# Side-chain swaps in a minibinder for a bacterial DNA methyltransferase repair protein

The target is the constitutive methylated-DNA--protein-cysteine methyltransferase from bacteria.

Target sequence: MSKKFFSKVYNLVSKIPQGKVATYGQIAAMLGEPKSARIVGWAMRSAPDNLHLPCHRVVNKSGGLSPDYVFGSSEFQRFLLESEGIIFRNDGRIDMEKCLWDGKS

Starting binder sequence: MLEYYKKLSKEERKKIQYAYIYTMKGYIAEADYYKNKDKARYEKAQANLEKEKAKYREFIKDMRLLQ

This is the structural model for those sequences.
């Protein structure tokens, strides 16, 4: 694991706008390491709190929430995302057609 | 509160947002610890969490108005 890669993850995650989400795999691919989604997850769990990163805006493929977010509280991740305007489907997954970040903001 | 928030920089508003988030995380941890150990403390942590969520929703509403 490279400290430079973690810093690149943090910088990219900091750019995810309110009302949008990104997937772990999308972040890995955007950084030129498309097979490294698990490393992105590790980097985010390692992020210092004082960076104030919107880690709640990073989600699983197909809009699933992280089961290990904040003491296994996917409900809290959902609360934060809904407060920011994220739209959830009836099956509990995010409406990715409306909410997926295009990487350009 | 909106007039107060207007005077703050984007970074100062972000600090306030994350203070709310960390406070809520603290209540979640407290509730998790006392679940199945101390019903009264568990219920109090949950009540405090719900109060803080309501404050957070109002804060985010105000931040959206300033966008």
């Amino acid at each position: 694991m490279s400290k430079k890669f973690f810093s690149k993850v943090y910088n990219l995650v900091s750019k995810i706008p309110q009302g949008k989400v990104a997937t772990y795999g999308q972040i890995a691919a955007m950084l030129g390491e498309p097979k490294s989604a698990r490393i992105v997850g590790w980097a985010m769990r390692s992020a210092p709190d004082n960076l104030h990163l919107p880690c709640h805006r990073v989600v699983n493929k197909s809009g699933g929430l992280s089961p290990d977010y904040v003491f296994g509280s996917s409900e809290f991740q959902r609360f934060l995302l809904e407060s920011e305007g994220i739209i959830f489907r009836n099956d509990g997954r995010i409406d990715m057609e409306k909410c997926l970040w295009d990487g350009k903001s | 509160m909106l007039e107060y928030y207007k005077k703050l920089s984007k970074e100062e508003r972000k600090k306030i947002q994350y203070a709310y988030i960390y406070t809520m995380k603290g209540y979640i941890a407290e509730a998790d610890y006392y679940k199945n150990k101390d019903k009264a403390r568990y219920e109090k942590a949950q009540a405090n969490l719900e109060k803080e969520k309501a404050k957070y929703r109002e804060f985010i509403k105000d931040m959206r108005l300033l966008q």

All structures and binding outcomes here are computed rather than measured.

## Y18R and M24I

Which way does binding move when the starting binder, the first baseline, takes Y18R and M24I?

Prediction: Sharply downward. In the baseline, Y18 and M24 on binder helix 2 rest against target H52 and target F76 and F79, respectively. The variant cannot be placed reliably on the target. Losing a ring or a flexible nonpolar chain could spoil the fit, but neither swap can be blamed alone.

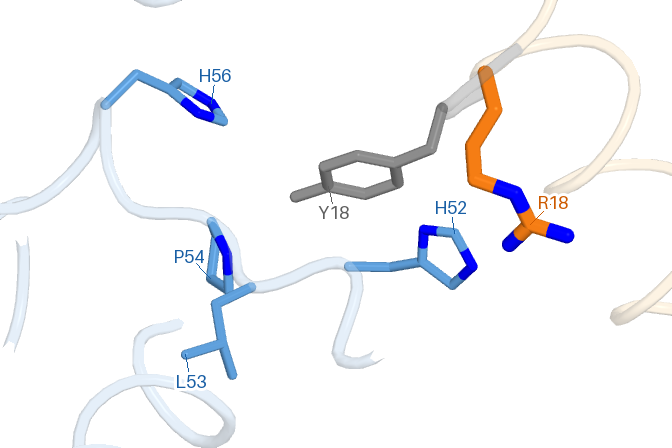
Y18R near target H52 and L53, with the old side chain gray, the new one orange and target residues blue. Each close-up shows one of several predicted models, with close polar atoms joined by dashes; the discussion ignores those that don't recur across predictions.

## R64A

Is the R64A variant expected to improve on the baseline?

Prediction: No, it is a step backward. R64 on binder helix 3 hydrogen-bonds to the backbone of target S83 and E84 and lies against E84. Alanine only grazes target Q18, so the lost bonds may explain the setback here.

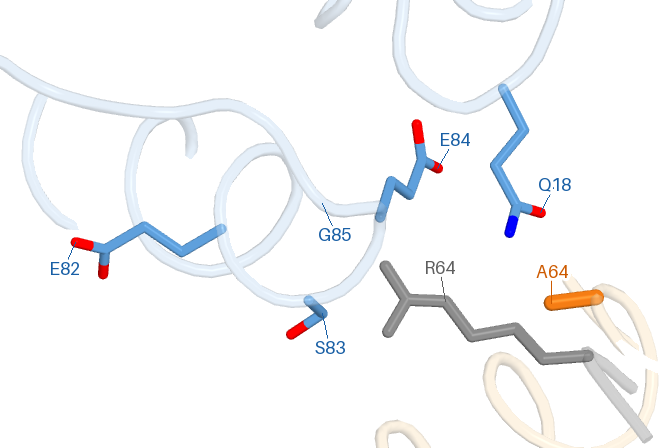
R64A near target Q18, S83 and E84.

## K25V

Is K25V worth synthesizing for tighter binding?

Prediction: Yes, it likely binds better. On binder helix 2, lysine touches target V70 and F76, whereas valine meets F71 and F76. Binder Y22 also gains contact with F71. A compact nonpolar side chain plausibly suits these rings. This variant becomes the baseline.

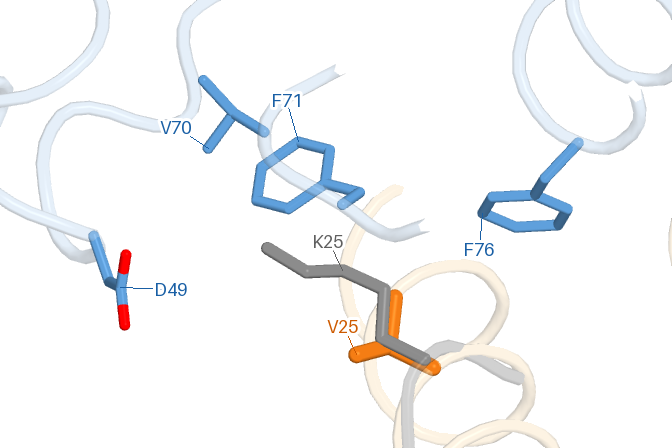
K25V near target V70, F71 and F76.

## Y56M

In which direction does Y56M shift binding?

Prediction: Steeply downward. Y56 on binder helix 3 lies against F79, L80 and S83 on a target helix. With methionine, no dependable bound structure emerges, suggesting that a slender nonpolar chain cannot replace the broad tyrosine ring.

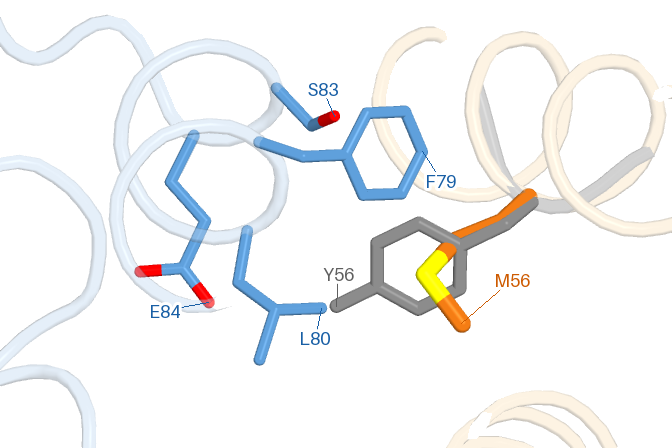
Y56M overlaid on the baseline's pose, near target F79, L80 and S83.

## K14A

Would K14A be an improvement on the baseline?

Prediction: Yes, an improvement. K14 on binder helix 2 leans on target H52, which alanine scarcely reaches. Binder K15 now meets H52, while binder Q17 and Y18 gain hydrogen bonds to target R57 and D49, respectively. In exchange, binder Y18 and Y22 lose their bonds to the target backbone at L53 and D49, and Y22 leaves target F71. Trimming the lysine may let its neighbors settle more favorably. The swap is kept.

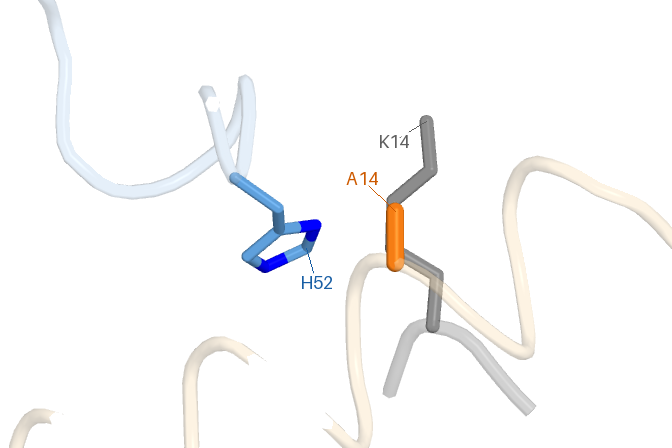
K14A beside target H52.

## Y22M and R64A

If tighter binding is the goal, is Y22M with R64A worth making?

Prediction: Yes, probably worth it. Y22 on binder helix 2 only brushes target D49, whereas methionine settles against target F71. R64A gives up a hydrogen bond to the backbone of target S83 for a faint touch on target Q18. The backbone of binder I60 gains a bond to Q18, while binder V25 and A29 lose contact with target V70 and F71, respectively.

Since R64A alone hurts an earlier baseline, methionine's nonpolar contact may drive the gain, but Y22M is never tested alone. Both swaps carry forward.

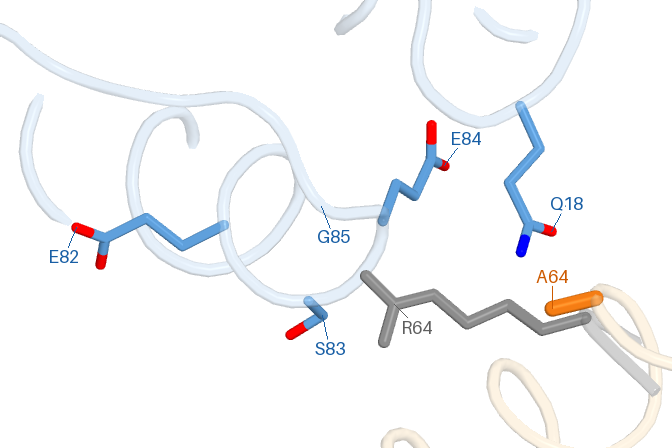
R64A near target Q18, S83 and E84.

## K15E and V25R

Which way do K15E and V25R together move binding?

Prediction: Neither way. Binder position 15, on helix 2, stays against target H52 despite the reversed charge. At binder position 25, arginine keeps target F76 and trades contact with F71 for a hydrogen bond to the V70 backbone, changes that may offset each other. The baseline stands.

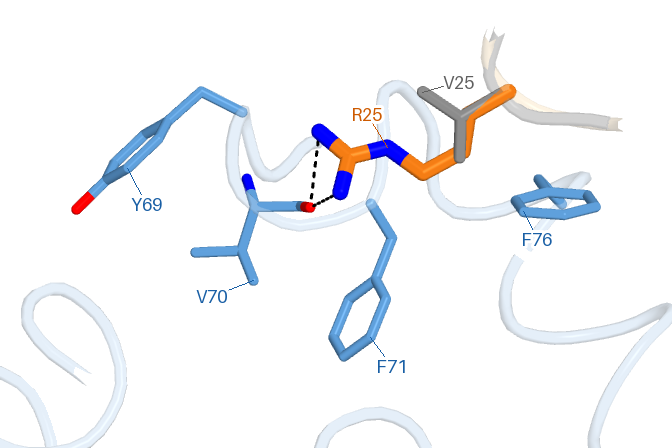
V25R near target V70, F71 and F76.

## A64T

Does A64T improve on the baseline?

Prediction: No, the two are roughly equal. Threonine hydrogen-bonds to target Q18, which alanine hardly reaches. Binder I60 loses its own backbone bond to Q18 and gains contact with target S83. One bond appears simply to replace another, and alanine stays.

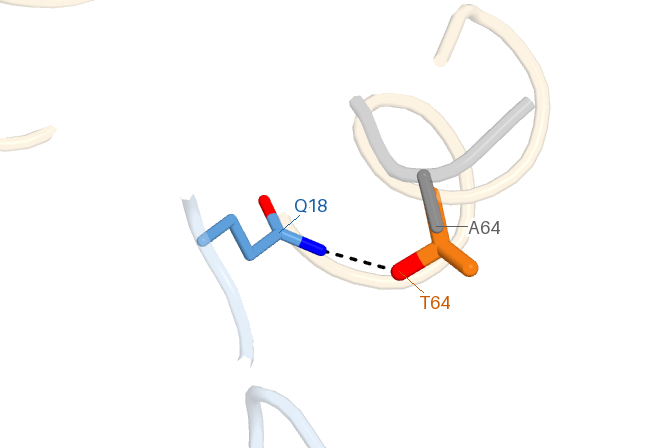
A64T beside target Q18.

## K15E

Is K15E alone worth synthesizing for a tighter hold?

Prediction: Probably not; binding looks unchanged. Glutamate rests against target H52 as lysine does, so charge seems to matter little to this contact.

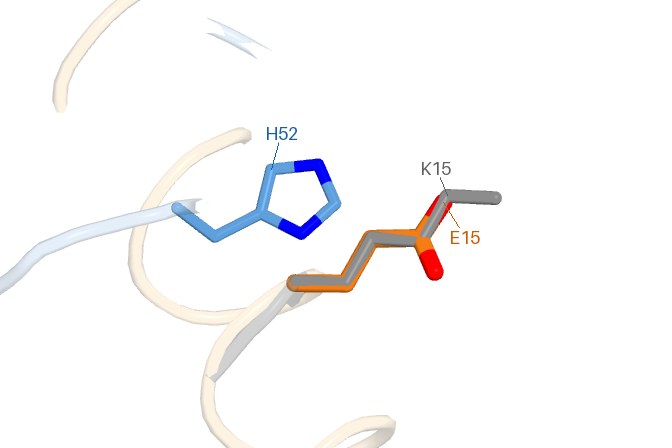
K15E beside target H52.

## K53F and Y56Q

What direction does binding take with K53F and Y56Q?

Prediction: Far downward. In the baseline, both helix 3 residues touch target F79, and Y56 also covers target L80 and S83. The variant has no trustworthy placement. The Y56M result makes the missing tyrosine a likely cause, though K53F may contribute.

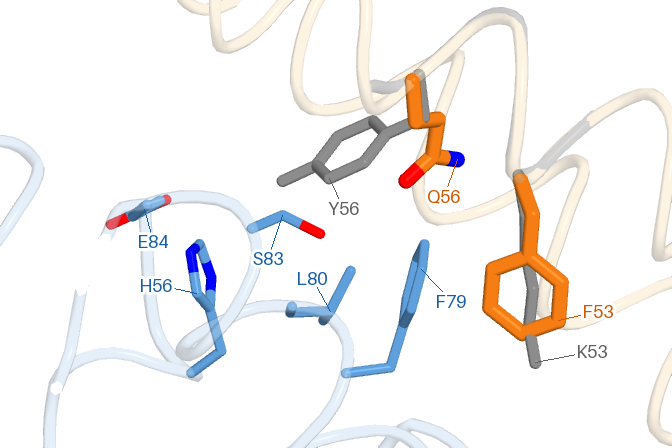
Y56Q and K53F overlaid on the baseline's pose, near target F79, L80 and S83.

## Y18F

Is Y18F expected to outdo the baseline?

Prediction: No, it is about level. Removing the hydroxyl costs a hydrogen bond to target D49, but the ring still lies against D49 and H52 and now reaches target F71. The ring seems more important than the bond.

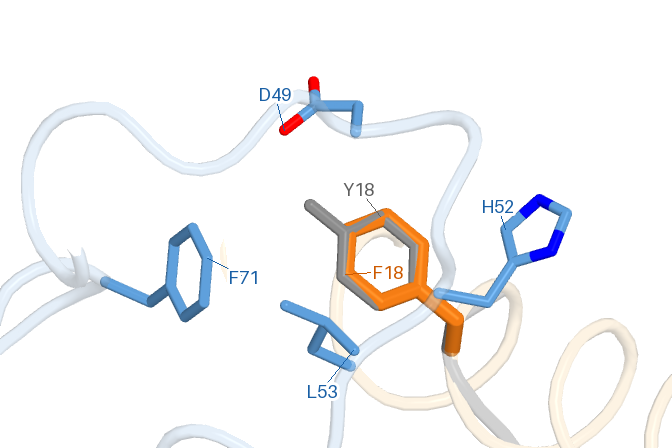
Y18F near target D49, H52 and F71.

## I21T and R57Y

Does I21T with R57Y merit synthesis as a route to tighter binding?

Prediction: No, it probably binds worse. I21 on binder helix 2 contacts target F71, F76 and L80, and the smaller, polar threonine loses L80. On helix 3, binder R57 touches target F79, while its tyrosine replacement meets S83 instead. Binder Q67 gains contact with target Q18. Thinner coverage of the nonpolar patch may explain the decline, but neither swap is isolated.

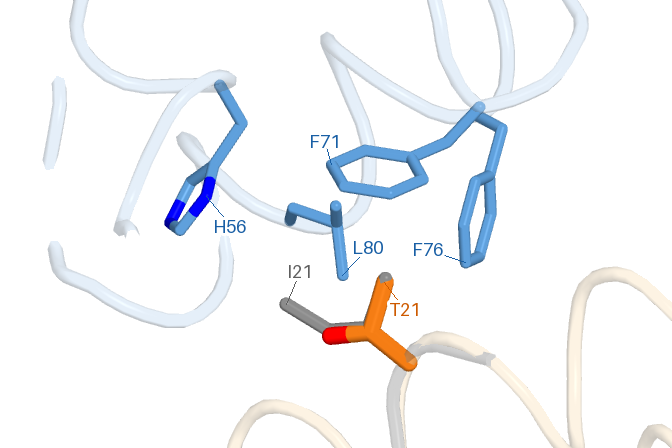
I21T near target F71, F76 and L80.

## V25R

Does V25R alone move binding up or down?

Prediction: There is no clear change. Arginine contacts target F71 and F76 just as valine does, perhaps through its hydrocarbon stem or flat charged tip. Valine's advantage over lysine is therefore unlikely to be just a matter of size or charge.

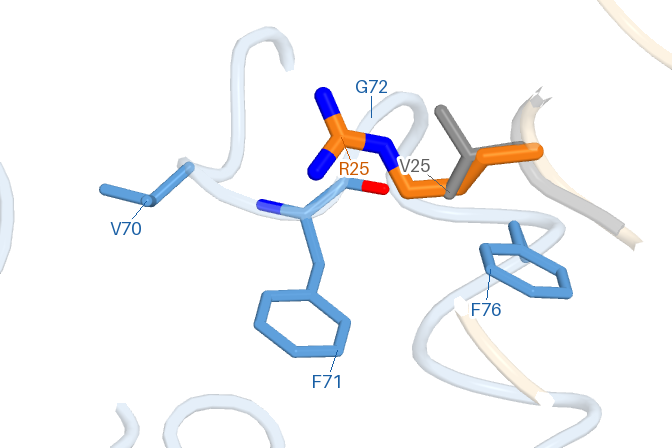
V25R near target F71 and F76.

## Y18H

Would Y18H be a step up from the baseline?

Prediction: No, it is roughly equal. Histidine drops the hydrogen bond to target D49 yet stays against D49 and H52. As with phenylalanine, a flat ring appears sufficient.

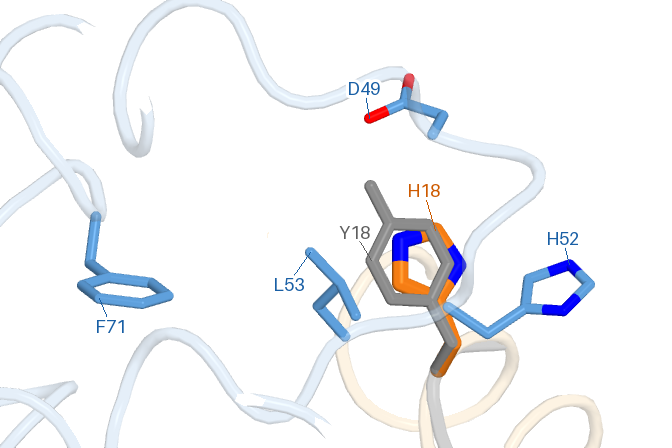
Y18H near target D49 and H52.

## K15S

Is K15S worth making to strengthen binding?

Prediction: Probably not; binding looks much the same. Even the short serine keeps lysine's contact with target H52, suggesting that length matters little here.

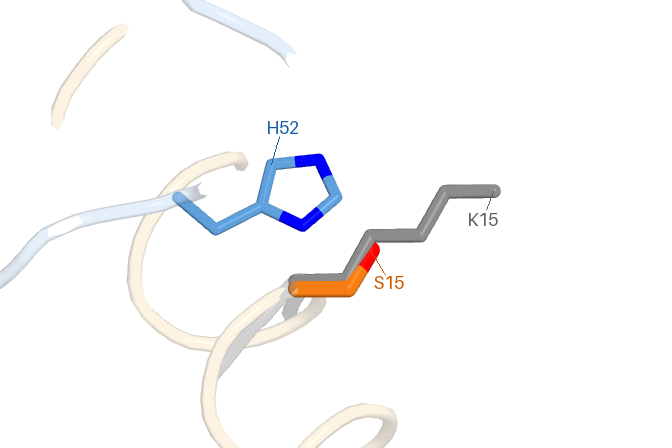
K15S beside target H52.

## Q17Y

Which way does Q17Y push binding?

Prediction: Strongly downward. Q17 on binder helix 2 hydrogen-bonds to target R57 and E84, whereas tyrosine bonds to target Q18 instead. Binder Y18 gains contact with target F71, binder Y56 bonds to target E84, and binder I60 leans on target Q18, yet these do not compensate. Glutamine's amide can accept and donate hydrogen bonds, and it probably bridges the oppositely charged pair in a way the bulky tyrosine cannot.

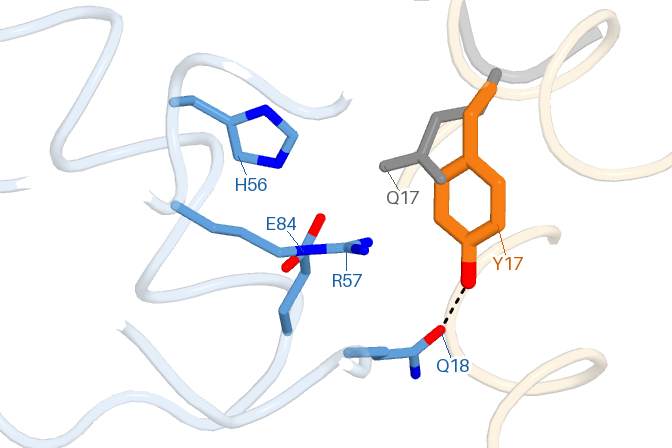
Q17Y near target Q18, R57 and E84.

## Which design comes out on top?

The best design carries K14A, Y22M, K25V and R64A. It is predicted to bind far better than the start, with a confidently modelled interface.

Final sequence: MLEYYKKLSKEERAKIQYAYIMTMVGYIAEADYYKNKDKARYEKAQANLEKEKAKYREFIKDMALLQ

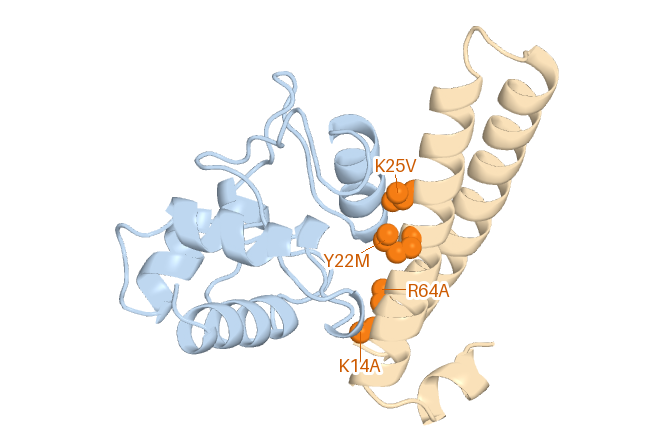
The final complex, with the target pale blue, the binder pale orange and side chains that differ from the start as orange spheres.

## What does this target want from a binder?

The predictions favor broad, mostly nonpolar coverage of target F71, F76, F79 and L80. Binder I21, M22, M24, V25 and I28 supply it from helix 2, and Y56, flanked by K53 and R57, from helix 3. They also favor glutamine at binder position 17 to bridge target R57 and E84, a ring at 18 against target D49 and H52, and alanine over lysine at 14.

Other binder positions look more forgiving: 15 accepts lysine, glutamate or serine, 25 accepts valine or arginine, and 64 accepts alanine or threonine in the final design.

For predicted affinity, avoid replacing binder Y56 or putting a bulky ring at 17, and avoid the pairs Y18R with M24I and I21T with R57Y.